# Substitutions in an antibody Fv against a MoaD/ThiS family protein

Target, a MoaD/ThiS family protein from Maricaulis sp.: MALQIRFFAALRDEMGRAEDVLDAALADKVTDIIAHFKSADEKGWVLAEPFVRIIVNGTVATPQTPVTDGDEIAFCPPFSGG

Starting heavy (HC) and light (LC) variable domains, each numbered sequentially: VH: DVQLQESGPSLVKPSQTLSLTCSVTGDSVTSLVWSWIRKFPGNRLEYMGYVDSGGDTFYNPSLKSRISITRDTSKNQYYLDLNSVTTEDTATYYCANTSKGYWGQGTLVTVSA VL: DIVLTQSPATLSVTPGNSVSLSCRASQSIDDSLHWYQQKSHESPRLLIKYASVRLSGIPSRFRGRGRGTRFRLSINSVETEDFGMYFCQQSYTELMTFGGGTKLEIK

A model of the two together, with the target as the first chain:
Amino acid sequence: MALQIRFFAALRDEMGRAEDVLDAALADKVTDIIAHFKSADEKGWVLAEPFVRIIVNGTVATPQTPVTDGDEIAFCPPFSGG
Amino acid sequence: DVQLQESGPSLVKPSQTLSLTCSVTGDSVTSLVWSWIRKFPGNRLEYMGYVDSGGDTFYNPSLKSRISITRDTSKNQYYLDLNSVTTEDTATYYCANTSKGYWGQGTLVTVSA
Amino acid sequence: DIVLTQSPATLSVTPGNSVSLSCRASQSIDDSLHWYQQKSHESPRLLIKYASVRLSGIPSRFRGRGRGTRFRLSINSVETEDFGMYFCQQSYTELMTFGGGTKLEIK
Repeated sequence: MALQIRFFAALRDEMGRAEDVLDAALADKVTDIIAHFKSADEKGWVLAEPFVRIIVNGTVATPQTPVTDGDEIAFCPPFSGG
Repeated sequence: DVQLQESGPSLVKPSQTLSLTCSVTGDSVTSLVWSWIRKFPGNRLEYMGYVDSGGDTFYNPSLKSRISITRDTSKNQYYLDLNSVTTEDTATYYCANTSKGYWGQGTLVTVSA
Repeated sequence: DIVLTQSPATLSVTPGNSVSLSCRASQSIDDSLHWYQQKSHESPRLLIKYASVRLSGIPSRFRGRGRGTRFRLSINSVETEDFGMYFCQQSYTELMTFGGGTKLEIK
């Protein structure tokens, strides 16, 4: 049971890695994923910042978006040119 | 070892444009968001706005008609322009990355005739 | 705008005693509340992120708690270097706002 986590650009730099895997049993929503990283990583709070974009399985999402086993969740800073 | 340093005039006349520079070393101005914040006499802090990693800006609505935040990635600097200043704009101005907890030393700008 | 109300405005304490500072938000901001210390002629110093996460290098006598609209910063056994201004700041929206501050001063 796994969630695939991706960190892009400056968020990759802050987290010190481009990806991670989280036990899907630990999270029902994106906000639970963020809470995990806030407690597990010194810089994990950056994922909670309002400018961070969330993508779940290629679709724009919010912190309240549900997640389930096998989902891919990406955290991205804003992109140039919109 | 990240440092932010504000520079610019300490005295500006009413109706002129207040222009400040933040010089950043040890990190990139394209990393997350970079902000301007000011502290008025009497210790009130006001968030003015930011430039984000993509170069887009957010401005405090109370300043939106007067404020411009820009950056120069080749110099690793970002800038504040505040148009049509009045004495009410007298404050200590800080550049900051609040996400990472970085603040410049602050620069006092007095608006006076 | 999200208004943050800090109380008390001034708190006088003898070193060694403990204090608690309050920050109240005008609407729920979940845990998106941060605490700063600012001493005279210095830049603000970030102490606590997201209500309760103490930054590296911040003494364990500083402890934050709260969620929703009510937040507190506790300082156990206040030391002489702790005197100064304390501000709360929210990042729930892109328009970040600050509280009016609490001055911690020697009794």

All structures and binding effects here are computed, not measured.

## Step 1

Q: HC Leu32 rests against target Ala10, Val46 and Phe51. LC Asp31 forms a salt bridge with target Lys38, and LC Tyr50 contacts target Lys38, Trp45, Ala48 and Glu49. Does HC L32A + LC D31Y + LC Y50F increase predicted binding, decrease it or leave it unchanged?

A: It decreases sharply, leaving no reliable pose. Hydrophobic bulk, a charge and a hydrogen-bonding hydroxyl disappear together, so the blame cannot be divided.

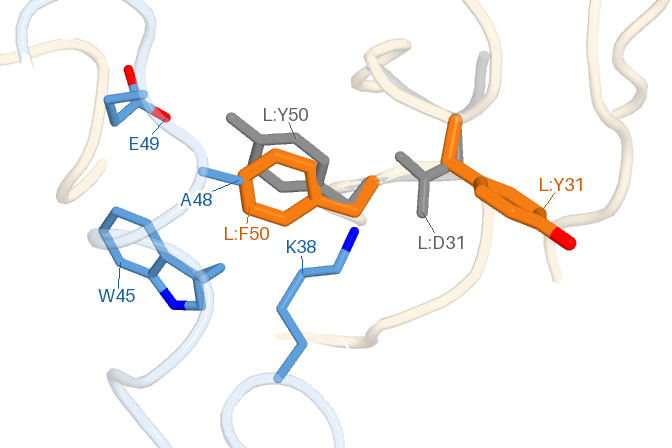
LC Y50F + D31Y overlaid on the parent pose near target Lys38, Trp45, Ala48 and Glu49, with old side chains gray, new ones orange and target residues blue. Each close-up shows one of several predicted models, with close polar atoms joined by dashes; the text goes by what most predictions agree on, which may be fewer bonds.

## Step 2

Q: LC Asp31 pairs with target Lys38. Does LC D31R damage binding?

A: It does; predicted binding suffers badly, and the Fv cannot be placed reliably. Reversing the charge probably turns attraction to the lysine into repulsion.

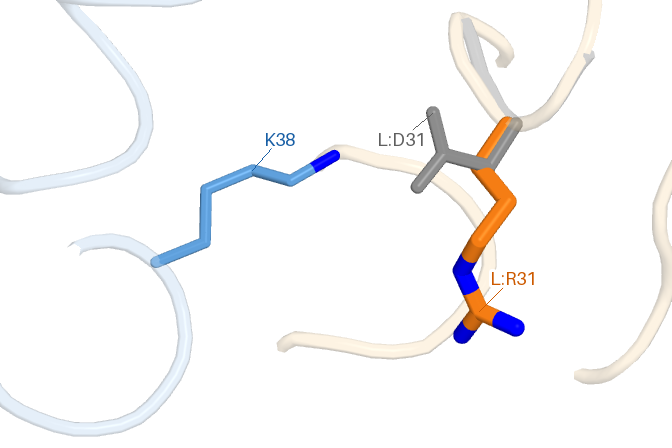
LC D31R overlaid on the parent pose beside target Lys38.

## Step 3

Q: HC Leu32 covers target Ala10, Val46 and Phe51, LC Tyr92 has no consistent contact, and LC Glu94 grazes target Pro50. How would binding shift with HC L32K + LC Y92S + LC E94D?

A: It would likely weaken greatly in the model, which finds no dependable pose. Lysine on a hydrophobic patch is a plausible cause, though not isolated here.

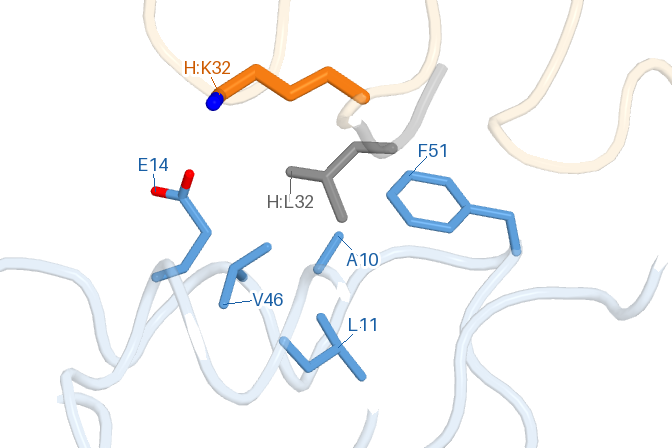
HC L32K overlaid on the parent pose near target Ala10, Val46 and Phe51.

## Step 4

Q: LC Thr93 brushes target Pro50. Is predicted binding higher, lower or unchanged with LC T93E?

A: Essentially unchanged. Glutamate also just brushes the proline, suggesting a peripheral position. The parent sequence stays.

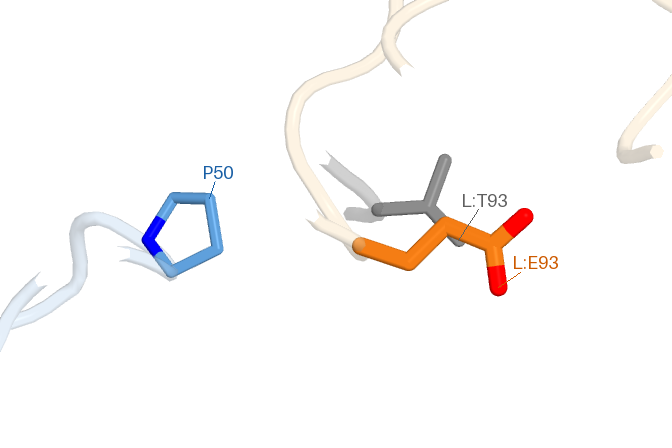
LC T93E beside target Pro50.

## Step 5

Q: LC Tyr92 makes no lasting target contact. Does LC Y92L harm binding?

A: It doesn't; predicted binding is stable. Leucine skims target Pro50, while HC Leu32 loses target Val46. The aromatic ring seems dispensable, but the substitution is not kept at this step.

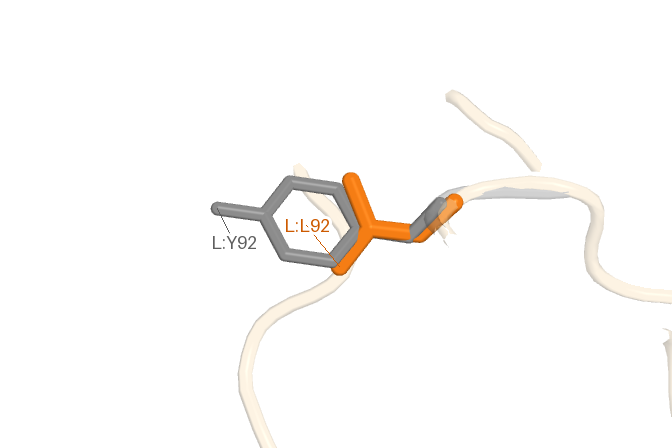
LC Y92L, with no target residue close enough to draw.

## Step 6

Q: HC Leu32 lies on target Ala10, Val46 and Phe51, HC Asp52 meets target Pro78, and LC Ser56 grazes target Glu42. How would binding respond to HC L32Y + HC D52E + LC S56R?

A: It is predicted to weaken severely, with no trustworthy pose. Every side chain grows, so crowding is possible, but no single cause emerges.

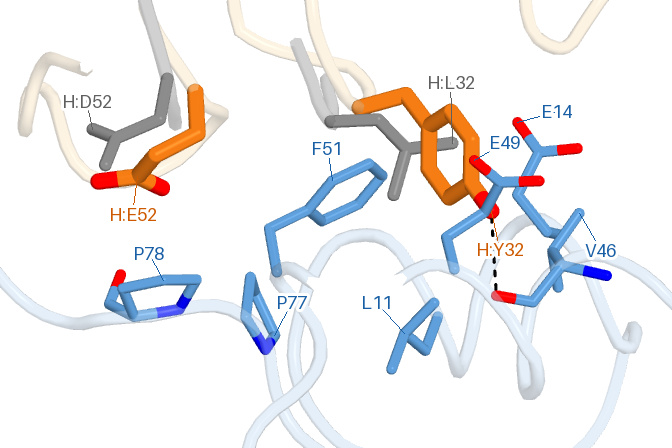
HC L32Y + D52E near target Val46, Phe51, Pro77 and Pro78.

## Step 7

Q: HC Lys100 lies along target Glu14 and forms a salt bridge with it. Does HC K100L raise predicted binding, lower it or leave it unchanged?

A: It stays about level. Leucine keeps the packing without the salt bridge, and HC Leu32 loses target Val46. This charge pair appears optional. The parent sequence is retained.

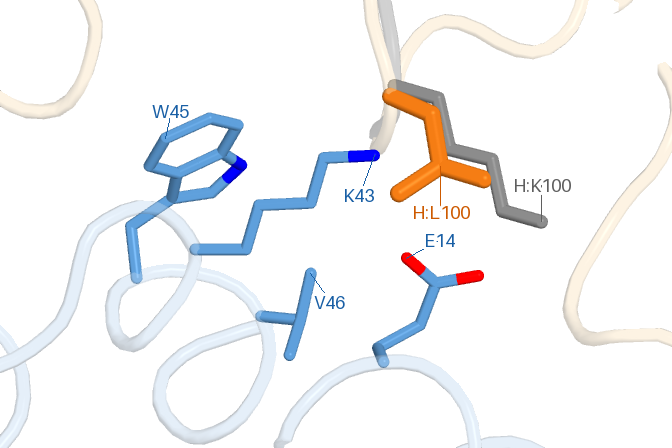
HC K100L near target Glu14, Trp45 and Val46.

## Step 8

Q: HC Val33 contacts target Phe51, HC Lys100 pairs with target Glu14, and LC Ser91 skims target Glu49 and Pro50. Does HC V33L + HC K100Y + LC S91V hurt binding?

A: It does; predicted binding falls steeply, and no convincing pose remains. Given step 7, added bulk is a likelier cause than the lost charge.

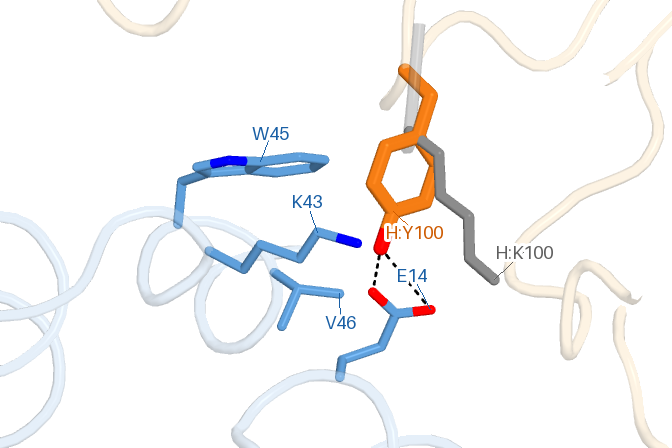
HC K100Y near target Glu14, Trp45 and Val46.

## Step 9

Q: LC Val53, in CDR-L2, has no regular contact with the target. How would binding shift with LC V53F?

A: It is predicted to strengthen greatly. Phenylalanine lies against target Lys38, Ser39 and Trp45, probably covering surface that valine is too short to reach. Nearby, LC Leu55 gains target Trp45 and LC Ser56 hydrogen-bonds to target Glu42. HC Leu32 loses target Ala10, and HC Ser99 loses its hydrogen bond to target Glu49. This becomes the parent sequence.

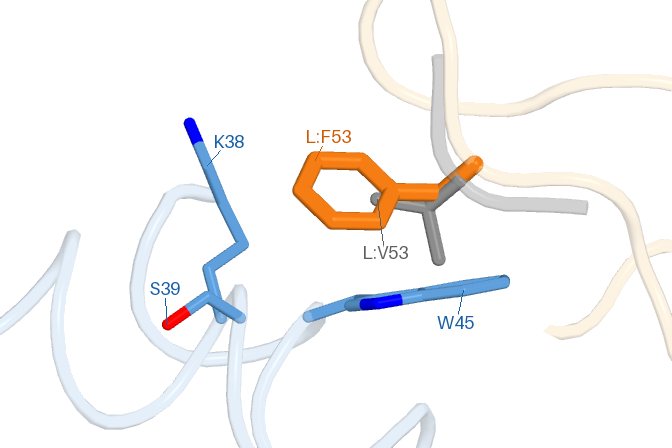
LC V53F beside target Lys38, Ser39 and Trp45.

## Step 10

Q: Only glancing contacts link HC Ser31 to target Ala10 and Glu14, HC Tyr50 to target Phe51, and LC Thr93 to target Pro50. Is predicted binding increased, decreased or unchanged by HC S31T + HC Y50Q + LC T93K?

A: Decreased. Threonine settles against target Ala10, but neither glutamine nor lysine holds a contact. These small shifts do not clearly explain the decline.

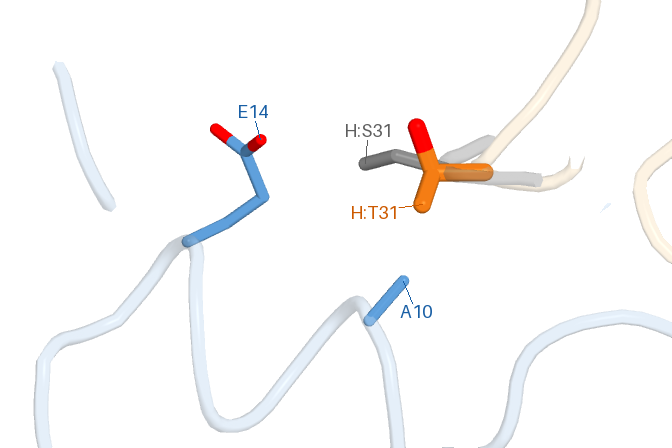
HC S31T near target Ala10 and Glu14.

## Step 11

Q: HC Leu32 now sits against target Glu14, Val46 and Phe51. Does HC L32K alone damage binding?

A: It does; predicted binding suffers heavily. Lysine gives up target Val46 and Phe51 and only grazes Glu14. HC Lys100 also stops packing against that glutamate, although HC Ser99 regains its hydrogen bond. The site apparently needs hydrophobic cover, despite the nearby acid.

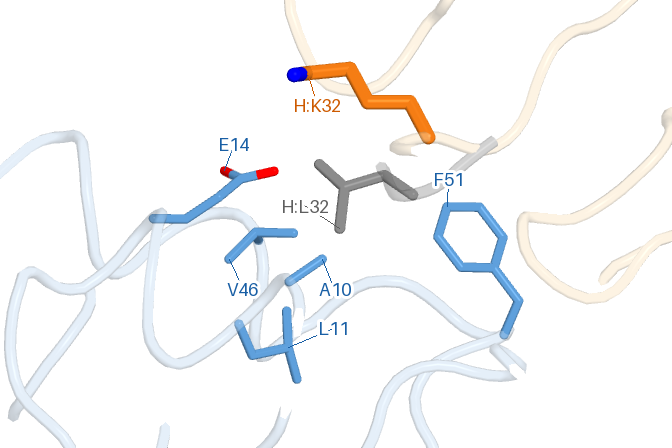
HC L32K near target Glu14, Val46 and Phe51.

## Step 12

Q: HC Gly54 skims target Phe79. LC Tyr50 contacts target Lys38, Trp45 and Ala48 and hydrogen-bonds to Glu49, while LC Phe53 covers target Lys38, Ser39 and Trp45. What would HC G54D + LC Y50M + LC F53I do to binding?

A: It would likely weaken it greatly, by prediction. Aspartate gains target Phe79 and a hydrogen bond to the Ser80 backbone. However, methionine loses target Ala48 and Glu49, isoleucine keeps only Trp45, and LC Ser56 releases target Glu42. Losing both rings probably outweighs the gains.

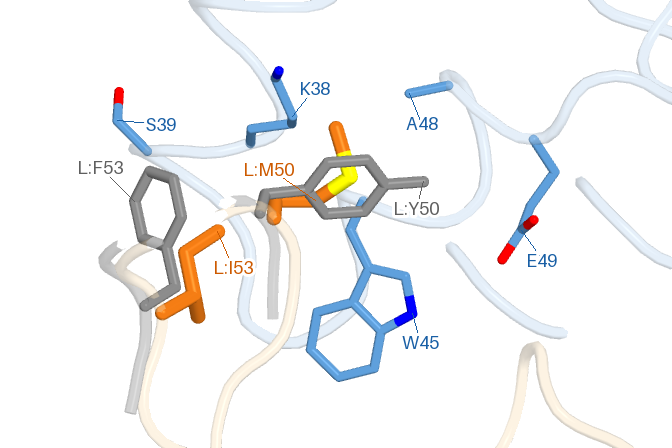
LC Y50M + F53I near target Lys38, Ser39, Trp45, Ala48 and Glu49.

## Step 13

Q: HC Ser31 grazes target Ala10 and Glu14, LC Tyr50 spans target Lys38, Trp45, Ala48 and Glu49, and LC Ser56 hydrogen-bonds to target Glu42. Does predicted binding rise, fall or hold with HC S31L + LC Y50V + LC S56G?

A: It falls sharply, without a credible pose. Valine lacks tyrosine's reach and hydroxyl, though the other substitutions may contribute.

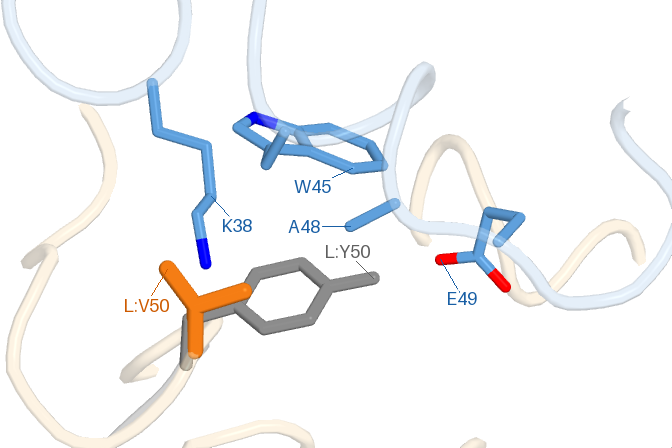
LC Y50V near target Lys38, Trp45, Ala48 and Glu49.

## Step 14

Q: HC Leu32 contacts target Glu14, Val46 and Phe51, HC Lys100 pairs with target Glu14, and LC Phe53 covers target Lys38, Ser39 and Trp45. Does HC L32G + HC K100R + LC F53V impair binding?

A: It does; predicted binding drops greatly, and the pose is uncertain. Arginine preserves the charge, so undoing step 9 and removing the leucine side chain are likelier causes.

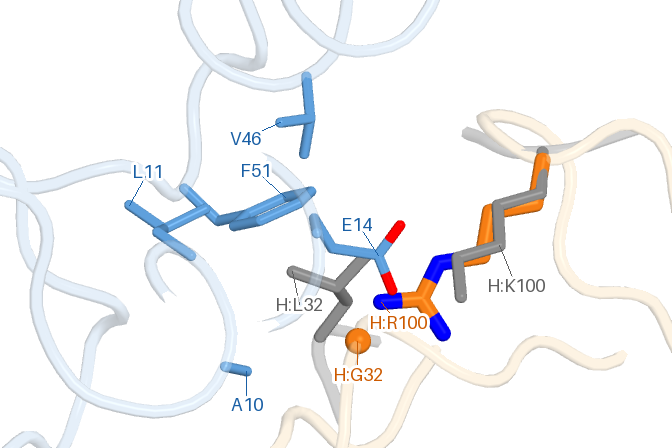
HC L32G + K100R overlaid on the parent pose near target Glu14, Val46 and Phe51.

## Step 15

Q: HC Val33 touches target Phe51, HC Asp52 meets target Pro78, and LC Tyr92 brushes target Pro50. How would binding shift with HC V33P + HC D52F + LC Y92L?

A: It is predicted to strengthen. Proline keeps target Phe51, phenylalanine spreads across target Phe51, Pro77 and Pro78, and leucine remains peripheral. LC Glu94 gains target Pro50, and HC Ser99 again hydrogen-bonds to target Glu49, while HC Lys100 loses packing. A ring plausibly suits this nonpolar patch better than aspartate, but its effect is not isolated. All three substitutions are kept.

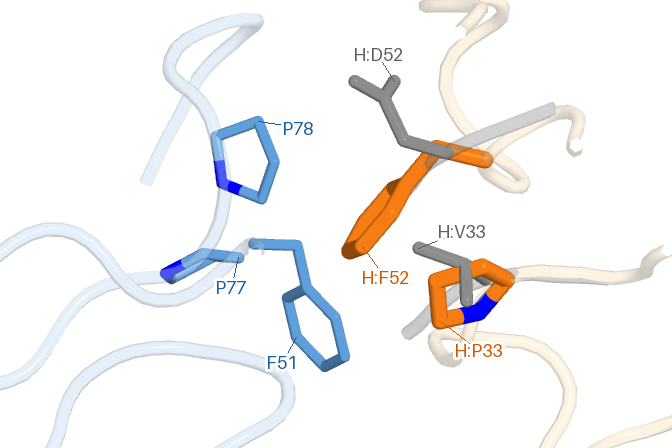
HC D52F + V33P beside target Phe51, Pro77 and Pro78.

## The final design

The best design carries HC V33P + HC D52F + LC V53F + LC Y92L. Its predicted binding far exceeds that of the start, with moderate confidence in the modelled interface.

Final sequence: VH: DVQLQESGPSLVKPSQTLSLTCSVTGDSVTSLPWSWIRKFPGNRLEYMGYVFSGGDTFYNPSLKSRISITRDTSKNQYYLDLNSVTTEDTATYYCANTSKGYWGQGTLVTVSA VL: DIVLTQSPATLSVTPGNSVSLSCRASQSIDDSLHWYQQKSHESPRLLIKYASFRLSGIPSRFRGRGRGTRFRLSINSVETEDFGMYFCQQSLTELMTFGGGTKLEIK

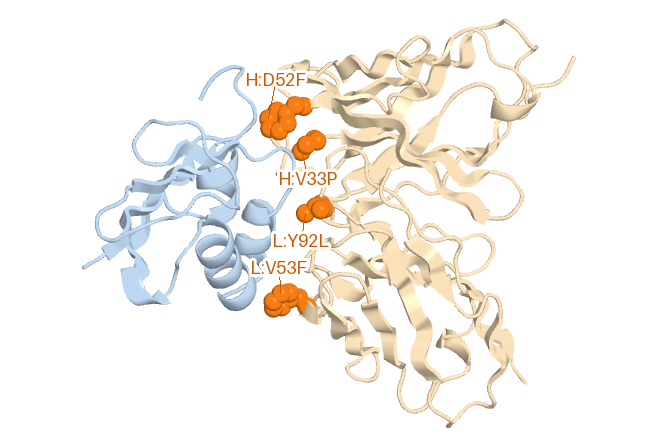
The final complex, with the target pale blue, the binder pale orange and side chains that differ from the start as orange spheres.

## What this target wants

The predictions favor covering two hydrophobic areas. Around target Trp45, they favor LC Phe53, the clearest single gain, beside LC Tyr50 and Leu55. Around target Phe51, they favor HC Leu32 and, with support only as a group, HC Pro33 and Phe52, whose ring extends to target Pro77 and Pro78.

Among charges, they favor LC Asp31 opposite target Lys38. LC Lys49 pairs with target Glu49 but is never varied. HC position 100 tolerates leucine, as does LC position 92, and LC position 93 tolerates glutamate.

The predictions argue against arginine at LC position 31, lysine at HC position 32 and giving up the ring at LC position 53. Every variant replacing HC Leu32 or LC Tyr50 fares far worse in the model, though only HC L32K is tested alone.